Biochemist: The target is a gamma-glutamylcyclotransferase family protein from Diptera.

Target sequence: MLRMSARVFVYGTLKSGEPNHHWLTKKENGHARFLGRGTTAVKFPLVVGTRYNIPFLLARPGDGNNIHGEIYEVDEAMFSKLDQLEDYPNYYDREEQTIRTETDGTMQCWLYLIRNFPEKMLSKPQLSSYHNTPDQPYSENYADSRPEDLVEDD

Starting binder: SPEARARRMMRRIEAMMRAMDRRGATEADLRAFRDATLDAHRSERENGSLSEAAARFRLLLLEGYGLD

A model of the two together, with the target as the first chain:
């Protein structure tokens, strides 16, 4: 019997109540089942971009904090969609990490992170938990300052 | 014209790369910024939407060099 599921740990905008959670609930992407909340056993730097409040998990294990997040069991279609959304392995990479659950010990889960980043990003405040906040709200307006800005001309 | 837009895009990319370079960016980071910006643009042209990962990654690079 082949089971085509994986466990994925999400710590940023894909979490319940965060702006991109809808990617996990869209039926056309596949299926994701919430398994619970958890925390990474290994510490990582989790930093937030200042202008658009984008979370970045940086591949410097041992630094930063144990990271709070959510565990989902995903089918093959959803896992493939997440790889597409993160453009794995080009911009984000992924690896299995031990997640301490709130109730039942540990789970091995995939998480996405950035291996190649400017060293100065480590100087930003390092969080244990990401939340979209009124003080620095997550903004999709990075579309307004992205290639449209570079190519728009009259 | 599409050609004029492409030229303006390349000029902006090159200007940002020069700014990053003045702030100590490595050759690898400069290439990564150029590639991510072009990938985001290509996806928008071909698919009608920006590559989110490429867009986020180029912003990481800009912020890492104080250009956010």

Structural biologist: All structures and binding outcomes here are computed predictions, and none has been checked by experiment.

Biochemist: What do A53L, L60Q and L61F do in the binder's third helix?

Structural biologist: That candidate is expected to be a much weaker binder. L53 loses the alanine's contacts with the target's Y91 and Y92, and the pose shifts. F61 touches more of the target, and Q60 gains a backbone hydrogen bond, but it puts a polar group against the target's hydrophobic F56, I114 and M121. Crowding and misplaced polarity may both contribute.

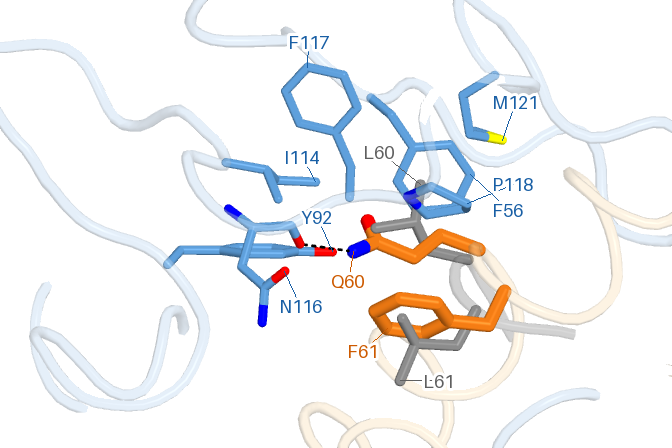
L60Q and L61F near the target's F56, I114 and P118, with old side chains gray, new ones orange and target residues blue. Each close-up shows one of several predicted models, with close polar atoms joined by dashes; the text follows the consensus of the predictions, so the two can differ.

Biochemist: How about A55V with L60M?

Structural biologist: Predicted binding is about the same, so the starting design stays. V55 rests on the target's Y142 as alanine does, and M60 meets the same hydrophobic patch as leucine. Both mutations preserve the nonpolar chemistry.

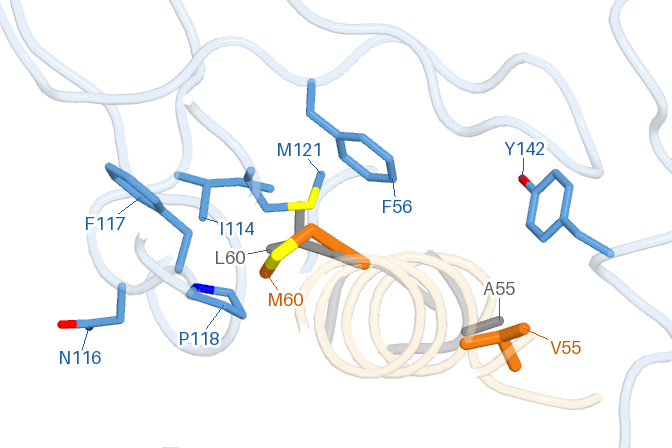
L60M and A55V with the target's F56, I114, M121 and Y142.

Biochemist: And E14R, F57Y, R58M and D68Q?

Structural biologist: This is expected to be a stronger binder, and becomes the best design so far. Y57 keeps the ring's packing against the target's Y91 and I114 and adds a hydrogen bond to the N116 backbone, plausibly through its hydroxyl. M58 trades a hydrogen bond to the target's S145 backbone for nonpolar contact with L150. Q68 leans on the target's R51 instead of hydrogen bonding to it, and R14 makes no lasting contact. No single mutation can take the credit.

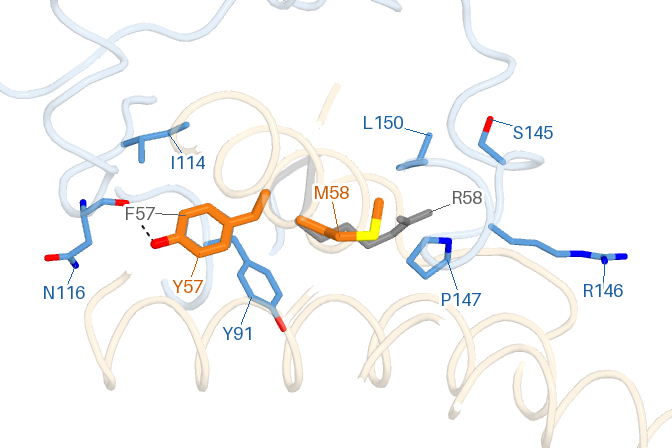
F57Y and R58M beside the target's Y91, I114, N116 and L150.

Biochemist: What happens with R8W, D35E, R56A and E63I on that design?

Structural biologist: A much weaker binder is expected, with no reliable pose. Before mutation, the binder's R56 forms a salt bridge with the target's E86 and hydrogen bonds to L85 and Y92. The binder's E63 hydrogen bonds to the target's T50 and pairs with K124. Alanine and isoleucine cannot supply those side-chain bonds, which probably matters more than changing the peripheral binder positions 8 and 35.

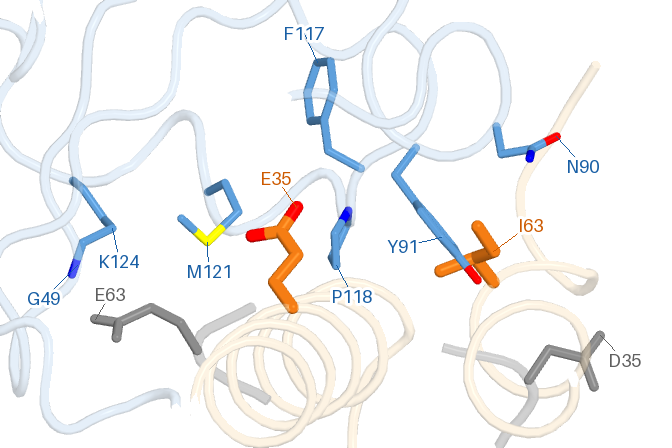
E63I and D35E laid onto the earlier pose, with the target's G49, Y91 and K124.

Biochemist: What about R23N, T26S and E52P?

Structural biologist: The candidate is expected to bind about as well as the best design so far, and is not kept. Binder positions 23 and 26 stay clear of the target. Proline suits the start of the third helix, but here it only grazes the target's Y142 and A143, whereas the glutamate lies against Y142.

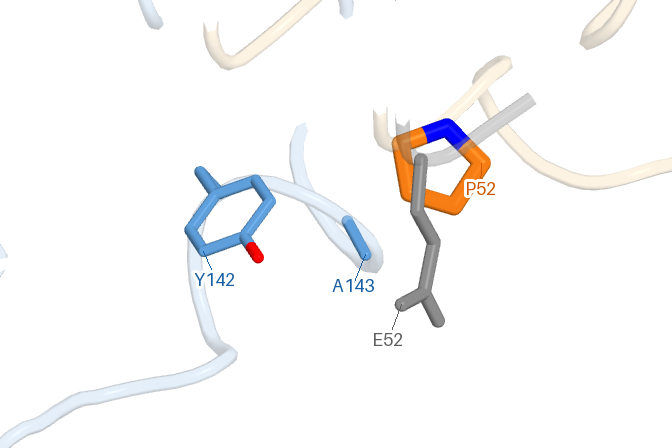
E52P next to the target's Y142 and A143.

Biochemist: Suppose the mutations are R22K, F33D and E63F.

Structural biologist: Then we expect a much weaker binder, and the model cannot place it with confidence. F63 has no carboxylate for the target's T50 and K124. Neither of the other positions contacts the target steadily beforehand, although replacing the binder's F33 with a charge could disturb its fold.

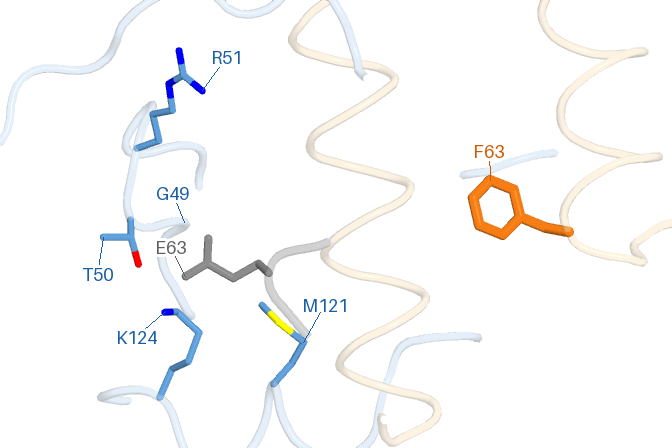
E63F laid onto the earlier pose, near the target's T50, M121 and K124.

Biochemist: How does E52P fare together with A55V?

Structural biologist: The pair is expected to give a stronger binder, and both are carried forward. P52 now sits against the target's Y142 and A143, while V55 reaches P147 as well as Y142. Each has appeared in a candidate with no clear change, so these compact, nonpolar neighbours may work best together, though the accompanying residues differ too.

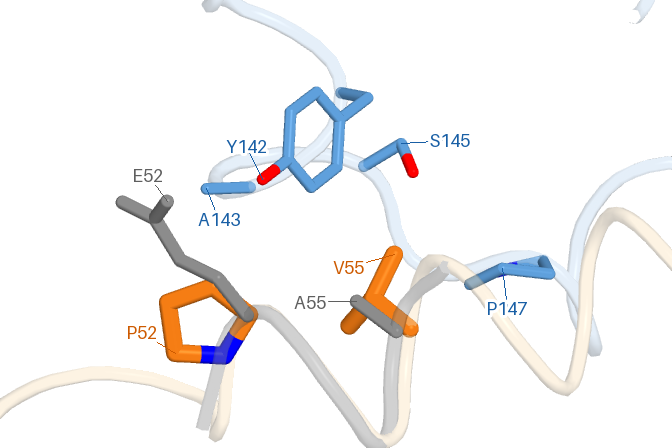
E52P and A55V with the target's Y142, A143 and P147.

Biochemist: What comes of L50I, S51L, E63Q and Y65Q?

Structural biologist: They are expected to make a much weaker binder, without a dependable pose. Glutamine is close to glutamate in shape but lacks the charge to pair with the target's K124. The candidate also replaces the binder's Y65 ring, which lies on the target's P118, and alters the loop beside the target's R146 and D87, so charge alone is not tested.

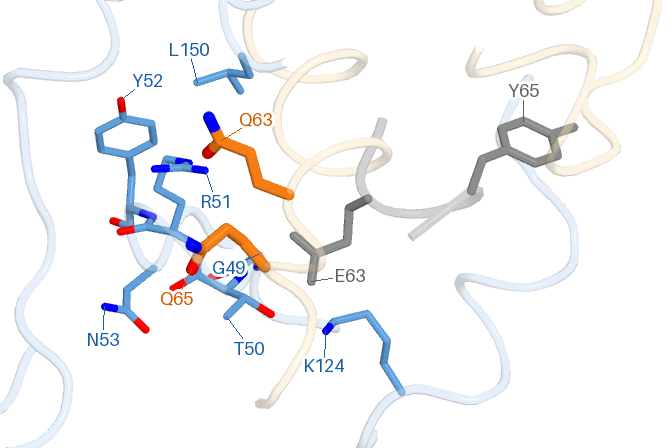
E63Q and Y65Q laid onto the earlier pose, near the target's T50, R51 and K124.

Biochemist: And M16G, R23K and E63K?

Structural biologist: A much weaker binder is predicted, and its placement is uncertain. K63 would bring a positive charge up to the target's K124. G16 removes a side chain that touches the target's E148, L150 and V151, and may loosen the first helix. R23K is a mild change at the fringe.

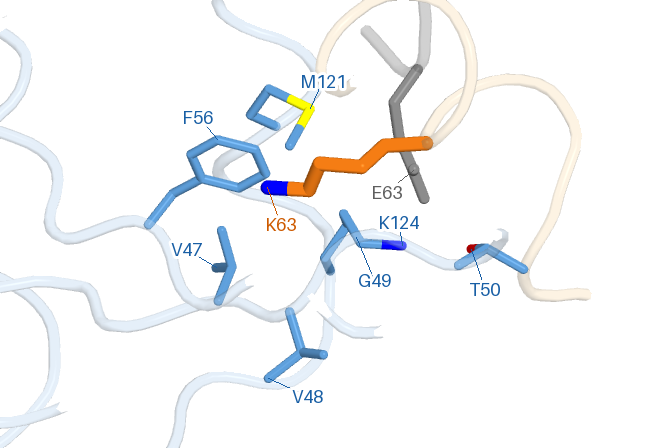
E63K laid onto the earlier pose, with the target's T50, M121 and K124.

Biochemist: What do you make of A15L, L50F, L60M and E63R?

Structural biologist: This candidate is expected to be a much weaker binder, and no convincing pose emerges. Arginine also reverses the charge facing the target's K124. L60M is tolerated in an earlier candidate, so I suspect R63, although the bulkier L15 and F50 may contribute.

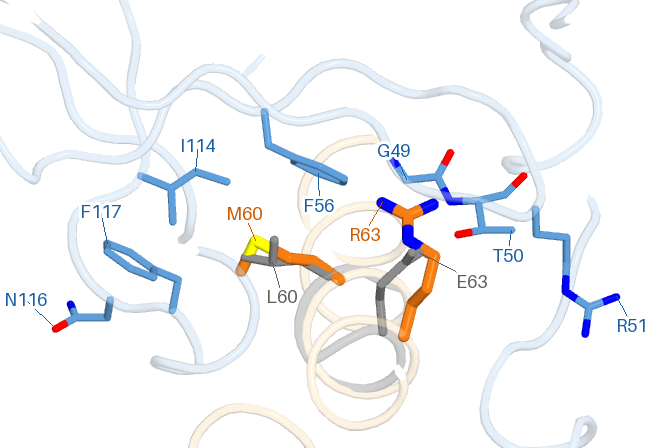
E63R and L60M laid onto the earlier pose, near the target's T50, F56 and I114.

Biochemist: How about R12Y, A53Q, R56L and Y65F?

Structural biologist: The expectation is a much weaker binder. L56 still touches the target's I54 and Y142 but loses the salt bridge to E86 and the hydrogen bonds to L85, Y92 and Y142. Q53 picks up the bond to the target's L85 backbone, apparently without compensating. Y12 gives up a salt bridge to the target's D149, while F65 stays on P118. Lost charge pairing is a likely cause.

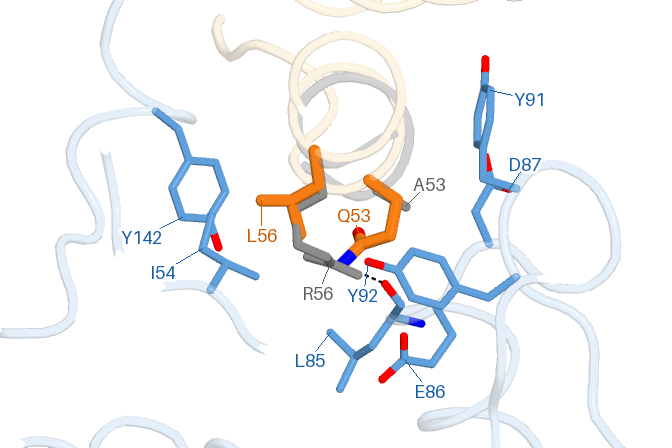
R56L and A53Q among the target's L85, E86, Y92 and Y142.

Biochemist: What is the effect of A19L, D39I and L59F?

Structural biologist: They are expected to yield a much weaker binder. I39 cannot make the aspartate's hydrogen bond to the target's Y91, and L19 only brushes V151. F59 keeps the leucine's contacts with the target's Y52, Y142 and P147 and adds S145. The ring may fit awkwardly, but its contacts do not explain the drop.

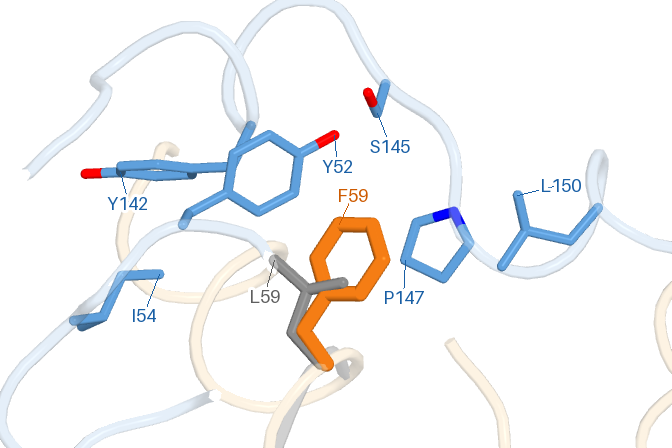
L59F with the target's Y52, Y142, S145 and P147.

Biochemist: And A54L, L61F and Q68H?

Structural biologist: That is expected to be a much weaker binder. L54 and F61 keep their target partners, Y91 and P118, but the pose moves, perhaps to accommodate their bulk. H68 loses the contacts with the target's T50 and R51, and the binder's R12 parts from the target's D149.

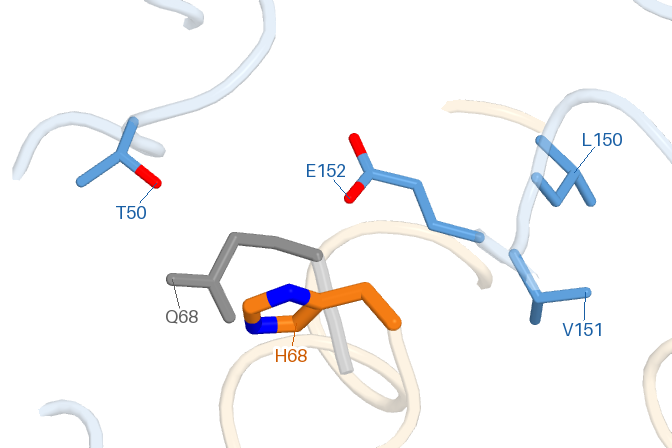
Q68H near the target's T50, L150, V151 and E152.

Biochemist: What about L50F, R56L and L61P?

Structural biologist: Here the model expects a much weaker binder and offers no trustworthy pose. L56 cannot sustain the polar network around the target's E86. P61 puts a proline inside the third helix, opposite the target's P118, where it could distort the main binding surface. F50 adds bulk beside the target's R146.

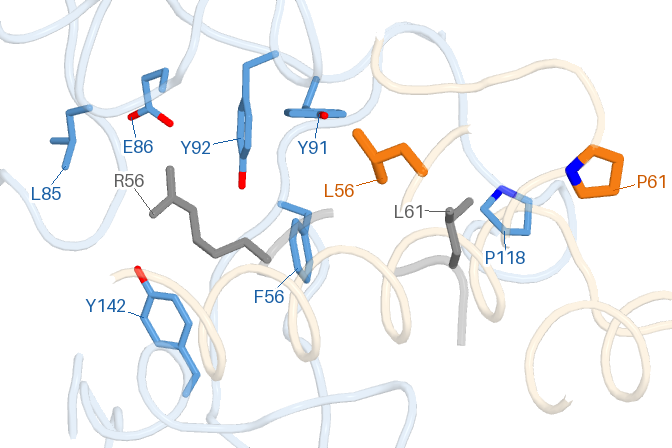
R56L and L61P laid onto the earlier pose, with the target's E86, Y92 and P118.

Biochemist: How do E3R, R23D and Q68D turn out?

Structural biologist: The result is expected to be a stronger binder, and is now the best design so far. R3 forms a salt bridge with the target's D87, where the glutamate has no steady partner. The pose shifts, bringing the binder's M10 onto the target's Y91 and the binder's R14 to the target's N90 and N116, while the binder's R12 loses its salt bridge. D23 is out of contact, and D68 merely skims the target. The repositioned first helix may explain the gain, but no mutation is isolated.

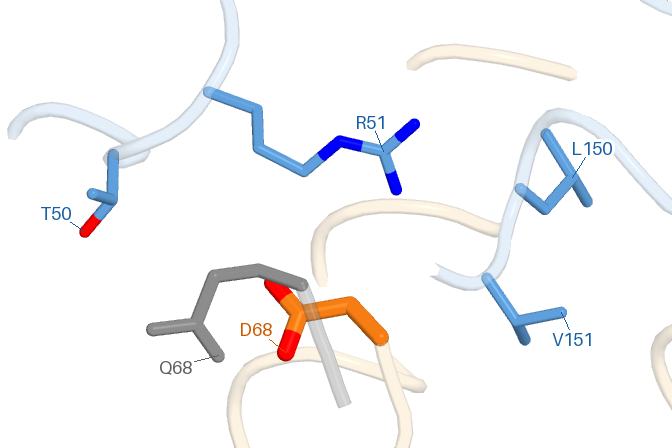
Q68D near the target's T50, R51, L150 and V151.

Biochemist: What follows from R14L, R42K, Y57W and L59V?

Structural biologist: A much weaker binder is expected. L14 and W57 lose the hydrogen bonds to the backbone of the target's N90 and N116, respectively. K42 leaves the target's P147, and the shorter V59 no longer reaches Y142 or L150. The pose shifts and the binder's R3 loses its salt bridge, so the damage is probably shared.

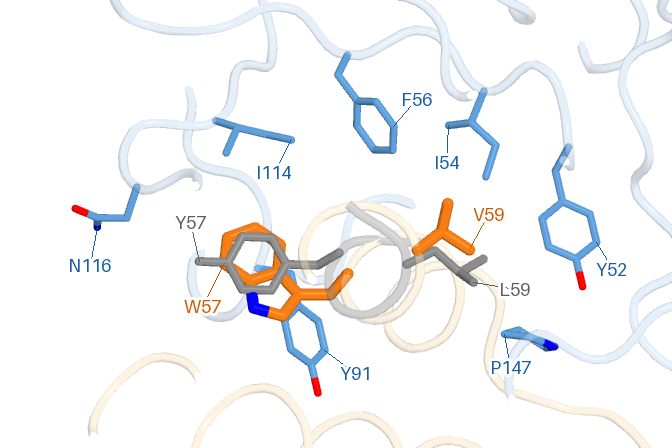
L59V and Y57W with the target's Y52, I54, Y91 and N116.

Biochemist: And R14Q, L60M and D68R?

Structural biologist: These are expected to produce a much weaker binder. M60 keeps its hydrophobic patch, and R68 hardly meets the target. Q14 loses the target's N90 and N116, and the binder's R3, M10 and M17 lose contacts as the pose shifts. Both replacements of R14 accompany this retreat, suggesting that the arginine helps hold the first helix against the target.

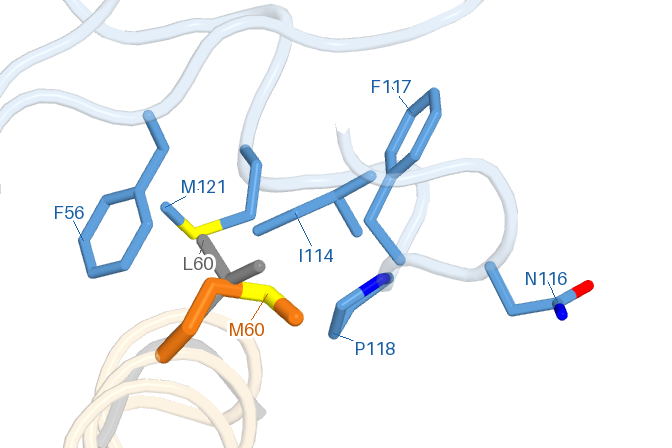
L60M beside the target's F56, I114, F117 and M121.

Biochemist: Which design comes out best overall?

Structural biologist: The one carrying E3R, E14R, R23D, E52P, A55V, F57Y and R58M, with position 68 back at aspartate. It is expected to be a much stronger binder than the start, and its interface is confidently predicted.

Final binder: SPRARARRMMRRIRAMMRAMDRDGATEADLRAFRDATLDAHRSERENGSLSPAAVRYMLLLLEGYGLD

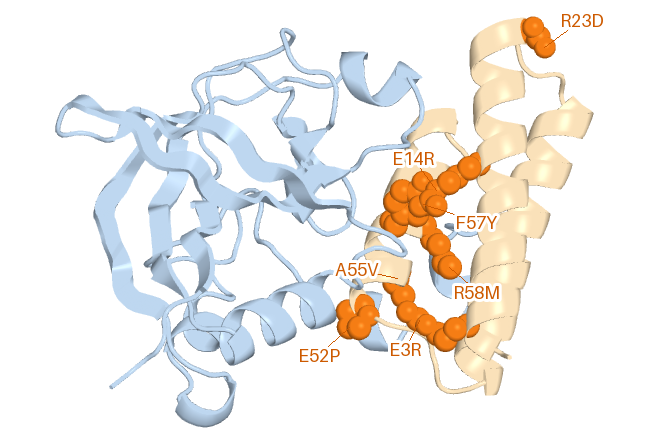
The final complex, with the target pale blue, the binder pale orange and side chains that differ from the start as orange spheres.

Biochemist: So what does this target want from a binder?

Structural biologist: The predictions favor a third helix with a charged anchor on either side of a hydrophobic middle. The binder's R56 pairs with the target's E86, and its E63 with the target's K124 and T50. Between them, the binder's Y57 packs against the target's Y91 and bonds to N116, M58 meets the target's L150, and leucines at 59 and 60 cover the target's Y52, Y142, F56 and I114. Compact P52 and V55 suit the surface around the target's Y142. On the first helix, the predictions favor R3 facing the target's D87 and R14 reaching the target's N90.

They argue against neutralizing either anchor or reversing the charge at 63, and against bulk at binder positions 53 and 54, a polar residue at 60, phenylalanine or proline at 61, or resizing 59. These warnings come from combined mutations, so the best supported is the one that recurs most: keep the glutamate at 63.